Student: The target is a domain of the integron cassette protein VCH-CASS1, from an unclassified Brevundimonas. The site is a largely helical surface with adjoining loops, and the binder is an antibody Fv.

Target sequence: MADEVNDLDLVDTIAVAFSKVKPPNEEELQFLQWVAVNPGGTYQEALKVRGKGDVGLLIGHLVYDRFGCFRRFVIDGQDLSSILLVKERSGPSVSYRLKAEAREGLQRAGVLASQP

Starting binder: VH: DVQLQESGPSLVKPSQTLSLTCSVTGDSVTSDFWSWIRKFPGNRLEYMGFVATDGFVLYNPSLKSRISITRDTSKNQYYLDLNSVTTEDTATYYCANGDFDYWGQGTLVTVSA VL: DIVLTQSPATLSVTPGNSVSLSCRASQSVFRDLHWYQQKSHESPRLLIKYANELVSGIPSRFSGSGSGTDFTLSINSVETEDFGMYFCQQVLLLPFTFGGGTKLEIK

Structure prediction before any mutation:
């Protein structure tokens, strides 16, 4: 049972995906830790923190690189990144925050600091 | 159901760009993610990359900046461009859907001077 | 990249006998492994998805087993139409790598 990712709930799936399957690289880790501390941070703010590269591409890699983990949570018509992030549009701006399941799963993976 | 058909040139010269089209019928190109796979002489298969339902693309790192996958929703097609080809890019190229249950017939592309 | 090692490279069998083909992954892929058949001049044909799920329309003499790193494709009572190449593919992590293949040929 522990070797079958399809039997895990979403929280444990995220934990496994970002630990045993594929730990985040430095850029992914930086973004995840930033968005966890800055809920509602915008695309432009994330771009400033990153300094270079495509924030949208980075977000895509978080889920699509690990597609086998997340395939059964896909909802038709929804962006796959919605497994991890809530995206809100306000005019030309997009803001991000982690879903509760993603925050908890990433904490279990050792990606995010545990709550005190 | 879903049918996929590759089209494009069968012969490309070294250093040129290999450009292929996959025509999709029986489904919308926005309803699934769509892959390119190639088979080298000697029966080695290589996954090249995909375009997702929202238009997001991911590539095999081994192809680095040489590969581009795009789509045209009005024509219901998606495309492969592979830049700066060498004879090592000679292969049969396949398009396939996200679950890999539908494949095109494949198109042999030879890279030769 | 996850490396898939298929063995044997070639398997000779008399029609009517049963065979097993091996695929070993360099790290756990859980059950995220597909099996394909490819005959000369044809596209790959998906046989088994997710280690053990027989694809609709595939004969029941085909079956898959395994999880983690060790996977087996079994063909009970091989028929002449079954000769050709067999590939495994992991679908856990991009890029979705393939094994090197096993050639099933008539003995």
């Amino acid at each position: 049972m522990a070797d079958e990712v399809n039997d895990l709930d979403l929280v444990d799936t995220i934990a496994v995906a970002f630990s045993k399957v594929k730990p985040p690289n430095e850029e992914e880790l930086q973004f995840l830790q930033w968005v966890a501390v800055n809920p509602g941070g915008t695309y432009q703010e994330a771009l400033k923190v990153r300094g270079k590269g495509d924030v949208g591409l980075l977000i895509g890699h978080l889920v699509y690189d690990r597609f086998g983990c997340f395939r059964r949570f896909v909802i038709d018509g929804q962006d796959l990144s919605s497994i991890l992030l809530v995206k809100e549009r306000s005019g030309p701006s997009v803001s991000y925050r982690l879903k509760a399941e993603a925050r908890e799963g990433l904490q279990r993976a050792g990606v995010l600091a545990s709550q005190p | 159901d879903v049918q996929l058909q590759e089209s494009g040139p069968s012969l490309v010269k070294p250093s040129q760009t290999l450009s292929l089209t996959c025509s999709v019928t029986g489904d919308s190109v926005t309803s699934d993610f769509w892959s390119w796979i190639r088979k080298f002489p000697g029966n080695r298969l290589e996954y090249m990359g995909f375009v997702a339902t929202d238009g997001f693309v991911l590539y095999n790192p081994s192809l680095k900046s040489r590969i581009s996958i795009t789509r045209d929703t009005s024509k219901n097609q998606y495309y492969l461009d592979l830049n700066s080809v060498t004879t090592e890019d000679t292969a049969t190229y396949y398009c396939a859907n996200g679950d890999f249950d539908y494949w095109g017939q494949g198109t042999l592309v030879t890279v030769s001077a | 990249d996850i490396v898939l090692t298929q063995s044997p490279a070639t398997l000779s069998v008399t029609p009517g006998n049963s065979v097993s083909l091996s695929c070993r992954a360099s790290q756990s892929v859980f059950r995220d492994l597909h099996w394909y058949q490819q005959k000369s001049h044809e596209s790959p044909r998906l046989l088994i998805k997710y280690a053990n799920e027989l694809v609709s329309g595939i004969p029941s003499r085909f079956s898959g087993s395994g999880s983690g790193t060790d996977f087996t494709l079994s063909i009970n009572s091989v028929e002449t139409e079954d000769f050709g190449m067999y590939f495994c593919q992991q679908v856990l992590l991009l890029p979705f790598t393939f094994g090197g293949g096993t050639k099933l040929e008539i003995k």

Tutor: The structures and binding effects here are computed rather than measured. Each chain is numbered sequentially. Binder residues carry HC or LC, for heavy or light chain, and unlabelled residues are the target's. Each mutant is compared with the baseline, the best design so far.

Student: LC Q27, in CDR-L1, grazes V21. Is the LC Q27->S mutant predicted to be the better binder?

Tutor: No, predicted comparable, so the baseline stays. Serine makes no lasting contact, suggesting the original touch contributes little.

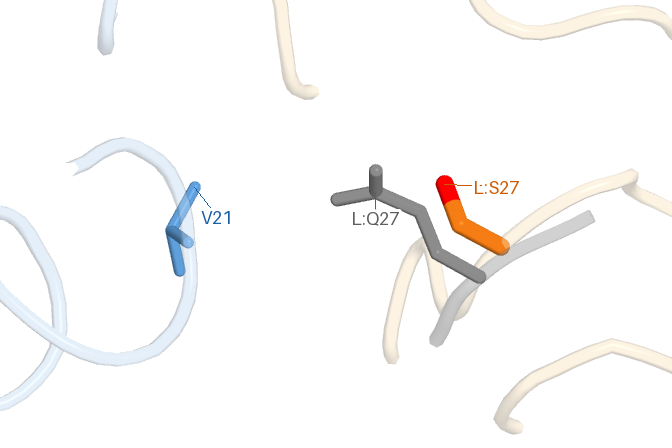
LC Q27->S near V21, with the old side chain gray, the new one orange and target residues blue. Here and below, any dashes link polar atoms that lie close in one sampled model; only those that persist from model to model count as bonds in the text.

Student: HC F56, in CDR-H2, rests against L57, G60 and Y64. Would HC F56->W tighten or loosen the grip?

Tutor: Loosen it greatly, the prediction says. No reliable bound arrangement emerges, so it is only a guess that tryptophan is too bulky for this helix face.

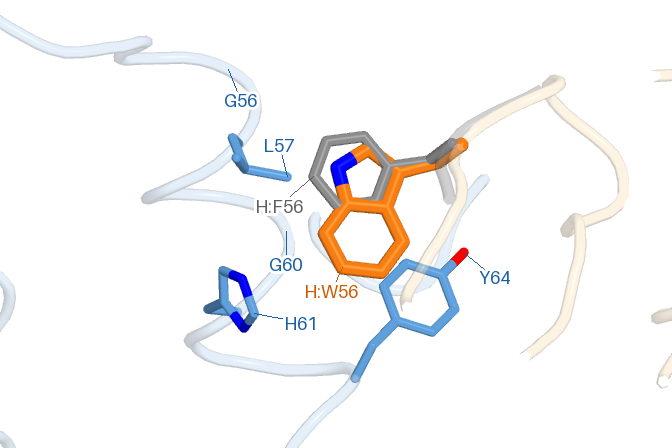
HC F56->W with L57, G60, H61 and Y64.

Student: LC D32, in CDR-L1, forms a salt bridge with R71. Is LC D32->F a favourable change?

Tutor: Yes, predicted favourable, and it enters the baseline. Phenylalanine lies against V5, N6 and G68, while R71 leaves LC Y50 and pairs with HC D32 and HC D99. The likely gain is nonpolar coverage, with the arginine's charge satisfied elsewhere.

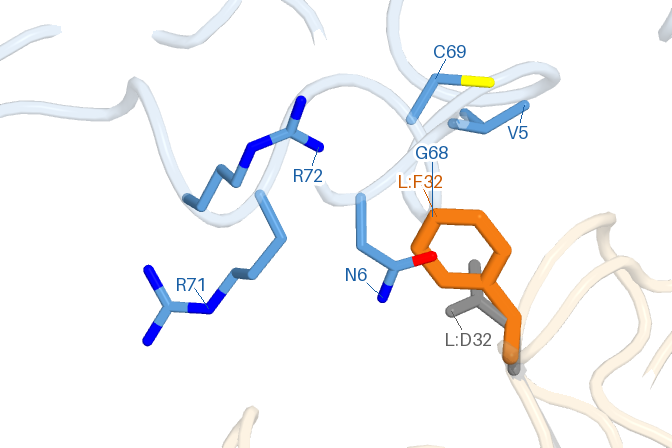
LC D32->F with V5, N6, G68 and R71.

Student: HC L58, in CDR-H2, contacts H61 and Y64. Does HC L58->Y damage the interface?

Tutor: No, binding is predicted to benefit, and we keep it. Tyrosine only brushes H61 and D65, which explains little. Backbone hydrogen bonds appear from LC V91 to G68 and LC L94 to D65, so the antibody may sit better overall.

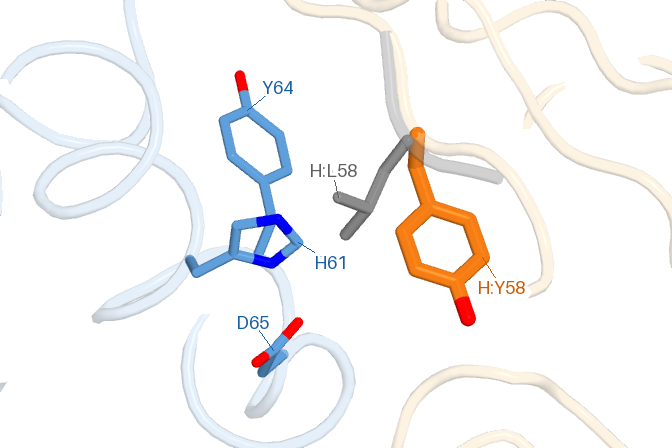
HC L58->Y with H61, Y64 and D65.

Student: Given that light touch on H61 and D65, is HC Y58->Q expected to increase affinity?

Tutor: No; a decrease is expected, so tyrosine stays. Glutamine hydrogen-bonds to D65 and the Y64 backbone, but the LC V91 bond to G68 disappears. The new bonds may not repay the cost of shedding water and fixing a flexible side chain.

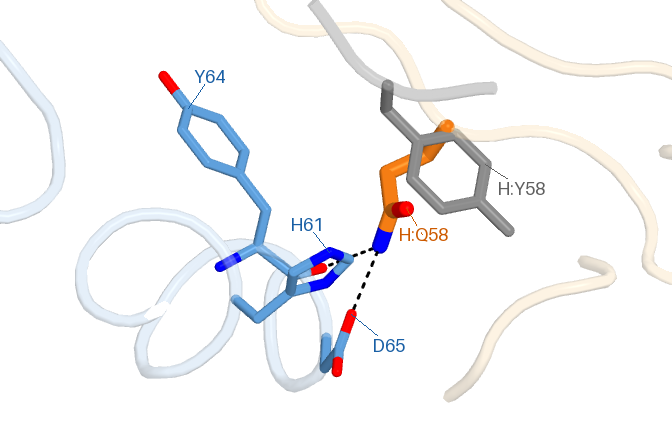
HC Y58->Q with H61, Y64 and D65.

Student: HC D54, in CDR-H2, hydrogen-bonds to Y64 but lies against the like-charged D79. Is HC D54->M predicted to bind better?

Tutor: No, predicted far worse, with no trustworthy complex to inspect. Perhaps the short polar side chain supports its loop and the interface in ways that outweigh the repulsion.

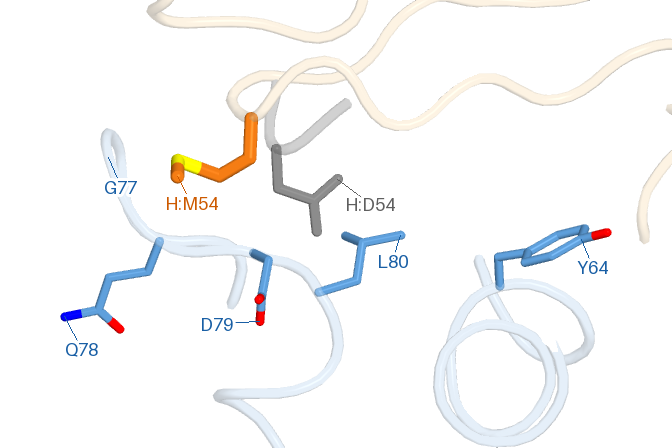
HC D54->M with Y64, D79 and L80.

Student: HC A52, in the same loop, touches Y64. Would HC A52->R tighten or loosen the grip?

Tutor: Loosen it, as modelled. Arginine reaches L80 and hydrogen-bonds to the backbones of I75 and Q78. However, HC F33 and HC D54 lose interactions with Y64, and HC D32 trades R71 for the like-charged D76. The long side chain probably displaces its neighbours.

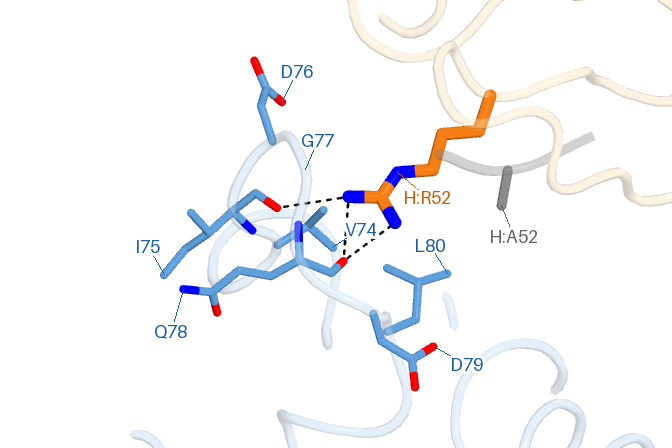
HC A52->R with I75, D76, Q78 and L80.

Student: LC F30, in CDR-L1, covers V5 and V21. Is LC F30->L favourable?

Tutor: No, predicted strongly unfavourable. The binding arrangement becomes too uncertain to read. Leucine is hydrophobic too, but may lack the reach and flat face these valines need.

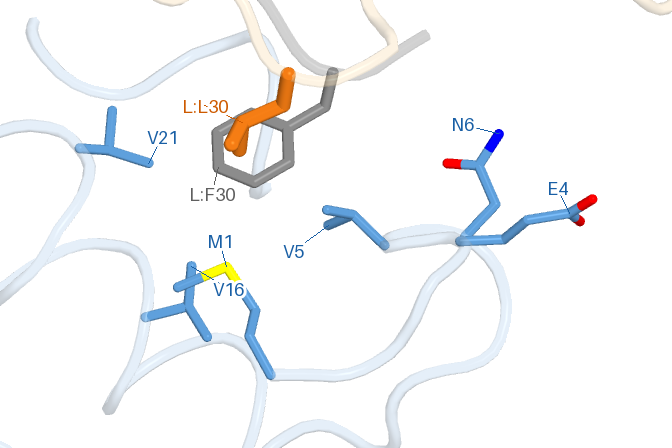
LC F30->L with V5, V16 and V21.

Student: LC L94, in CDR-L3, touches Y64, D65 and F67, with a backbone hydrogen bond to D65. Does LC L94->A damage the interface?

Tutor: No, it is predicted to help, and it joins the baseline. Alanine keeps the D65 contact and backbone bond. LC Q27 gains a hydrogen bond to the V21 backbone and LC F30 reaches V16, although the LC V91 bond and an LC R31 salt bridge to D7 go. Less bulk may let the loops settle more comfortably.

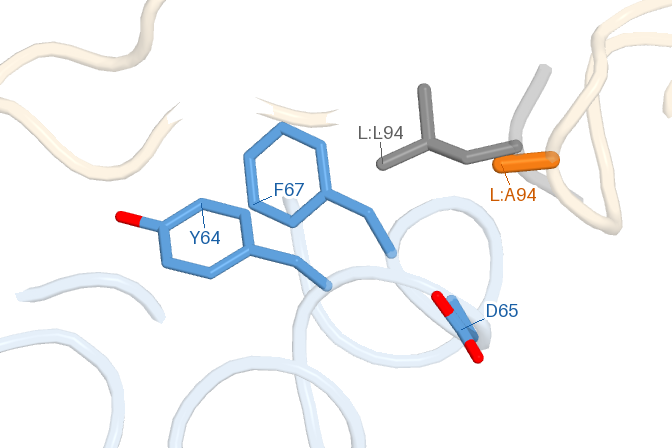
LC L94->A with Y64, D65 and F67.

Student: LC F30 now meets D3, V5 and V16. Is LC F30->V expected to increase affinity?

Tutor: No; a large decrease is expected. Valine touches A2, D3 and V5 but misses V16, and the LC Q27 bond is lost. As with leucine, a smaller aliphatic group seems unable to replace the ring.

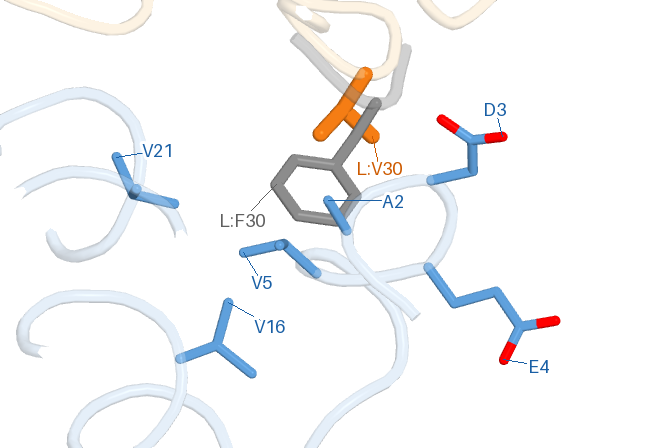
LC F30->V with A2, D3, V5 and V16.

Student: HC F56 currently spans L57, G60, H61 and Y64. Is HC F56->S predicted to bind better?

Tutor: No, predicted far worse. Serine merely skims Y64 and L80, and HC A52 and HC D54 also lose Y64. Uncovering this helix face probably unsettles the whole loop.

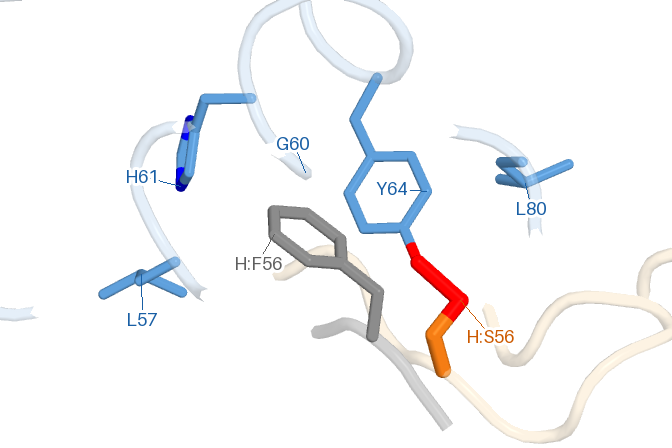
HC F56->S with L57, G60, H61, Y64 and L80.

Student: LC L92, in CDR-L3, nestles against V21 and G68, with a backbone hydrogen bond to G68. Would LC L92->T tighten or loosen the grip?

Tutor: Loosen it sharply, by prediction. Threonine keeps the bond and V21 but loses the packing against G68. Glycine leaves room that a shorter, more polar side chain probably fills poorly.

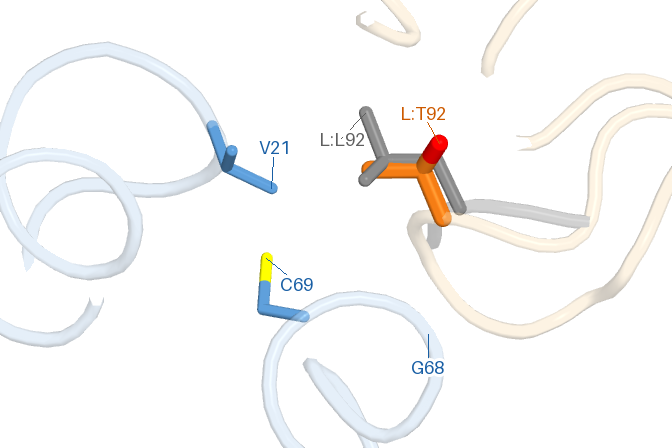
LC L92->T with V21, G68 and C69.

Student: LC R31, in CDR-L1, only grazes N6 in this baseline. Is LC R31->W favourable?

Tutor: No, predicted unfavourable, even though tryptophan spreads over D3, E4, V5 and N6. This acidic stretch likely suits a positive charge better than a large ring.

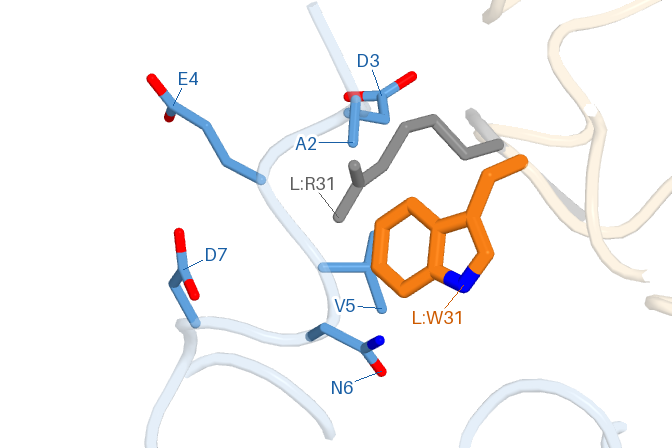
LC R31->W with D3, E4, V5 and N6.

Student: Back at LC L92, against V21 and G68, does LC L92->A damage the interface?

Tutor: Yes, predicted binding suffers badly. Alanine makes only faint contacts with V21 and the stretch from D65 to C69, and a regained LC V91 bond to G68 does not rescue it. Together with threonine, this suggests leucine's nonpolar bulk matters.

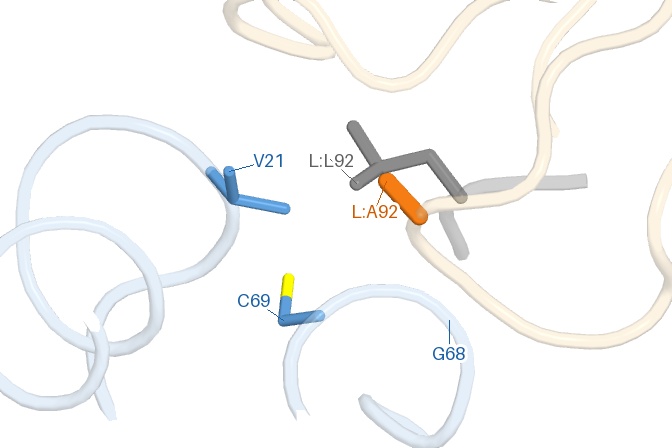
LC L92->A with V21, G68 and C69.

Student: HC G98, in CDR-H3, just reaches R71. Is HC G98->Y expected to increase affinity?

Tutor: No; little change is expected, so glycine stays. Tyrosine leans on F67 and R71, while HC D54 loses packing against Y64. Gain and loss may cancel.

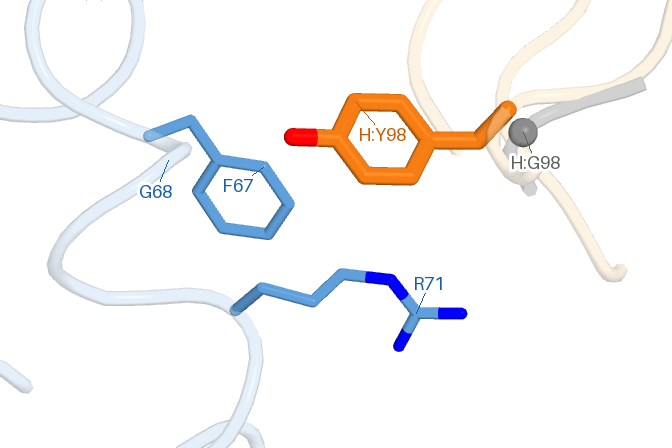
HC G98->Y with F67, G68 and R71.

Student: LC F32 lies against V5, N6 and G68. Is LC F32->L predicted to bind better?

Tutor: Yes, predicted better, and it is carried forward. Leucine retains only G68, so contacts do not explain the gain. The position may prefer a nonpolar group that fits more easily than a ring.

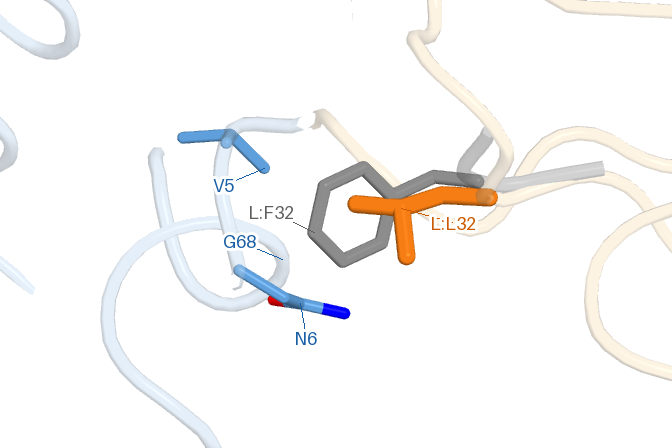
LC F32->L with V5, N6 and G68.

Student: HC F56 still covers L57, G60, H61 and Y64. Would HC F56->Y tighten or loosen the grip?

Tutor: Loosen it markedly, in the prediction. Tyrosine keeps L57, G60 and Y64 and hydrogen-bonds to H61, but HC Y58 loses its H61 contact. Alongside tryptophan and serine, this suggests a close fit for a purely nonpolar ring of phenylalanine's size.

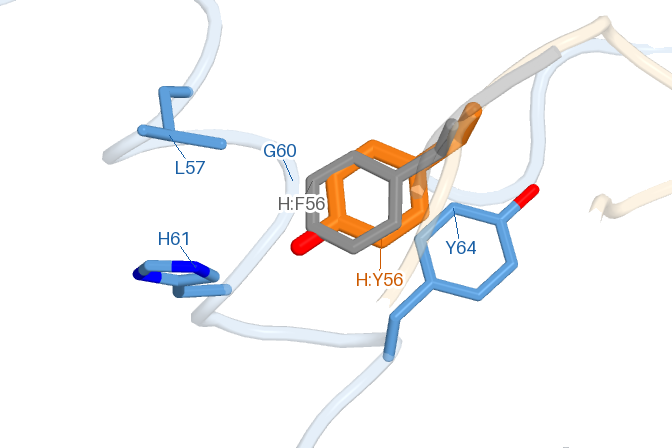
HC F56->Y with L57, G60, H61 and Y64.

Student: HC F50, in CDR-H2, presses against Y64. Is HC F50->V favourable?

Tutor: Yes, predicted favourable, and we keep it. Valine still touches Y64, which now hydrogen-bonds to framework HC Y47 and parts from HC A52 and HC D54. HC F33 and HC F56 both reach L80. The smaller side chain probably gives Y64 room to reseat.

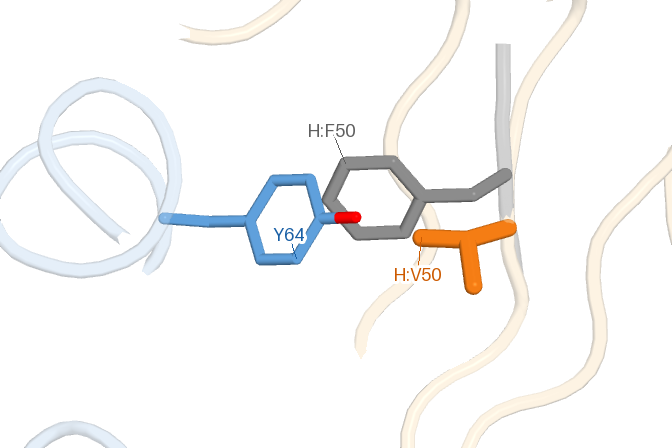
HC F50->V with Y64.

Student: Which design is best overall?

Tutor: The one carrying HC F50->V, HC L58->Y, LC L94->A and LC D32->L, the last reached through phenylalanine. It is predicted to bind far better than the start, with a confidently modelled interface.

Final binder: VH: DVQLQESGPSLVKPSQTLSLTCSVTGDSVTSDFWSWIRKFPGNRLEYMGVVATDGFVYYNPSLKSRISITRDTSKNQYYLDLNSVTTEDTATYYCANGDFDYWGQGTLVTVSA VL: DIVLTQSPATLSVTPGNSVSLSCRASQSVFRLLHWYQQKSHESPRLLIKYANELVSGIPSRFSGSGSGTDFTLSINSVETEDFGMYFCQQVLLAPFTFGGGTKLEIK

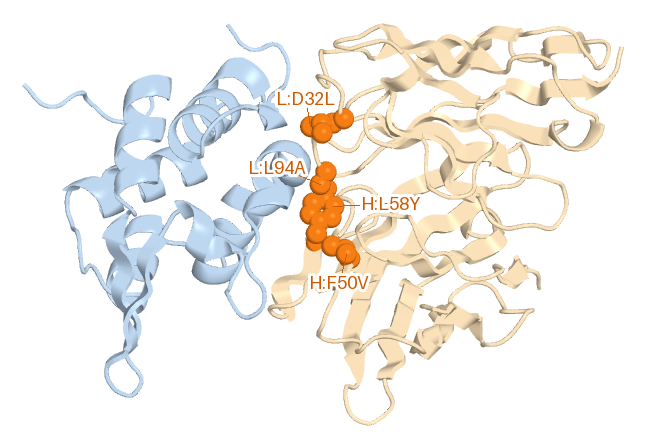
The whole final complex, with the target pale blue, the binder pale orange and side chains that differ from the start as orange spheres.

Student: What does this target want from a binder?

Tutor: The predictions favor hydrophobic anchors of particular shapes: phenylalanine at HC 56 over L57, G60, H61 and Y64, phenylalanine at LC 30 over V5 and V21, and leucine at LC 92 against V21 and G68. Every replacement tried there is predicted to cost heavily.

Around Y64, they favor small side chains at HC 50, HC 52 and LC 94, with tyrosine at HC 58. Beside G68, leucine at LC 32 beats both the ring and the acid. HC F33 and LC F96 cover Y64 and F67, and CDR-L3 holds D65 and G68 through backbone hydrogen bonds, though those two rings are never varied.

Charges complete the modelled interface, with LC R31 meeting E4 and HC D99 meeting R71, while HC D54 is worth keeping despite nearby D79. The predictions argue against resizing the anchors, crowding Y64, putting a large ring against the acidic N-terminus, or assuming that extra hydrogen bonds mean tighter binding.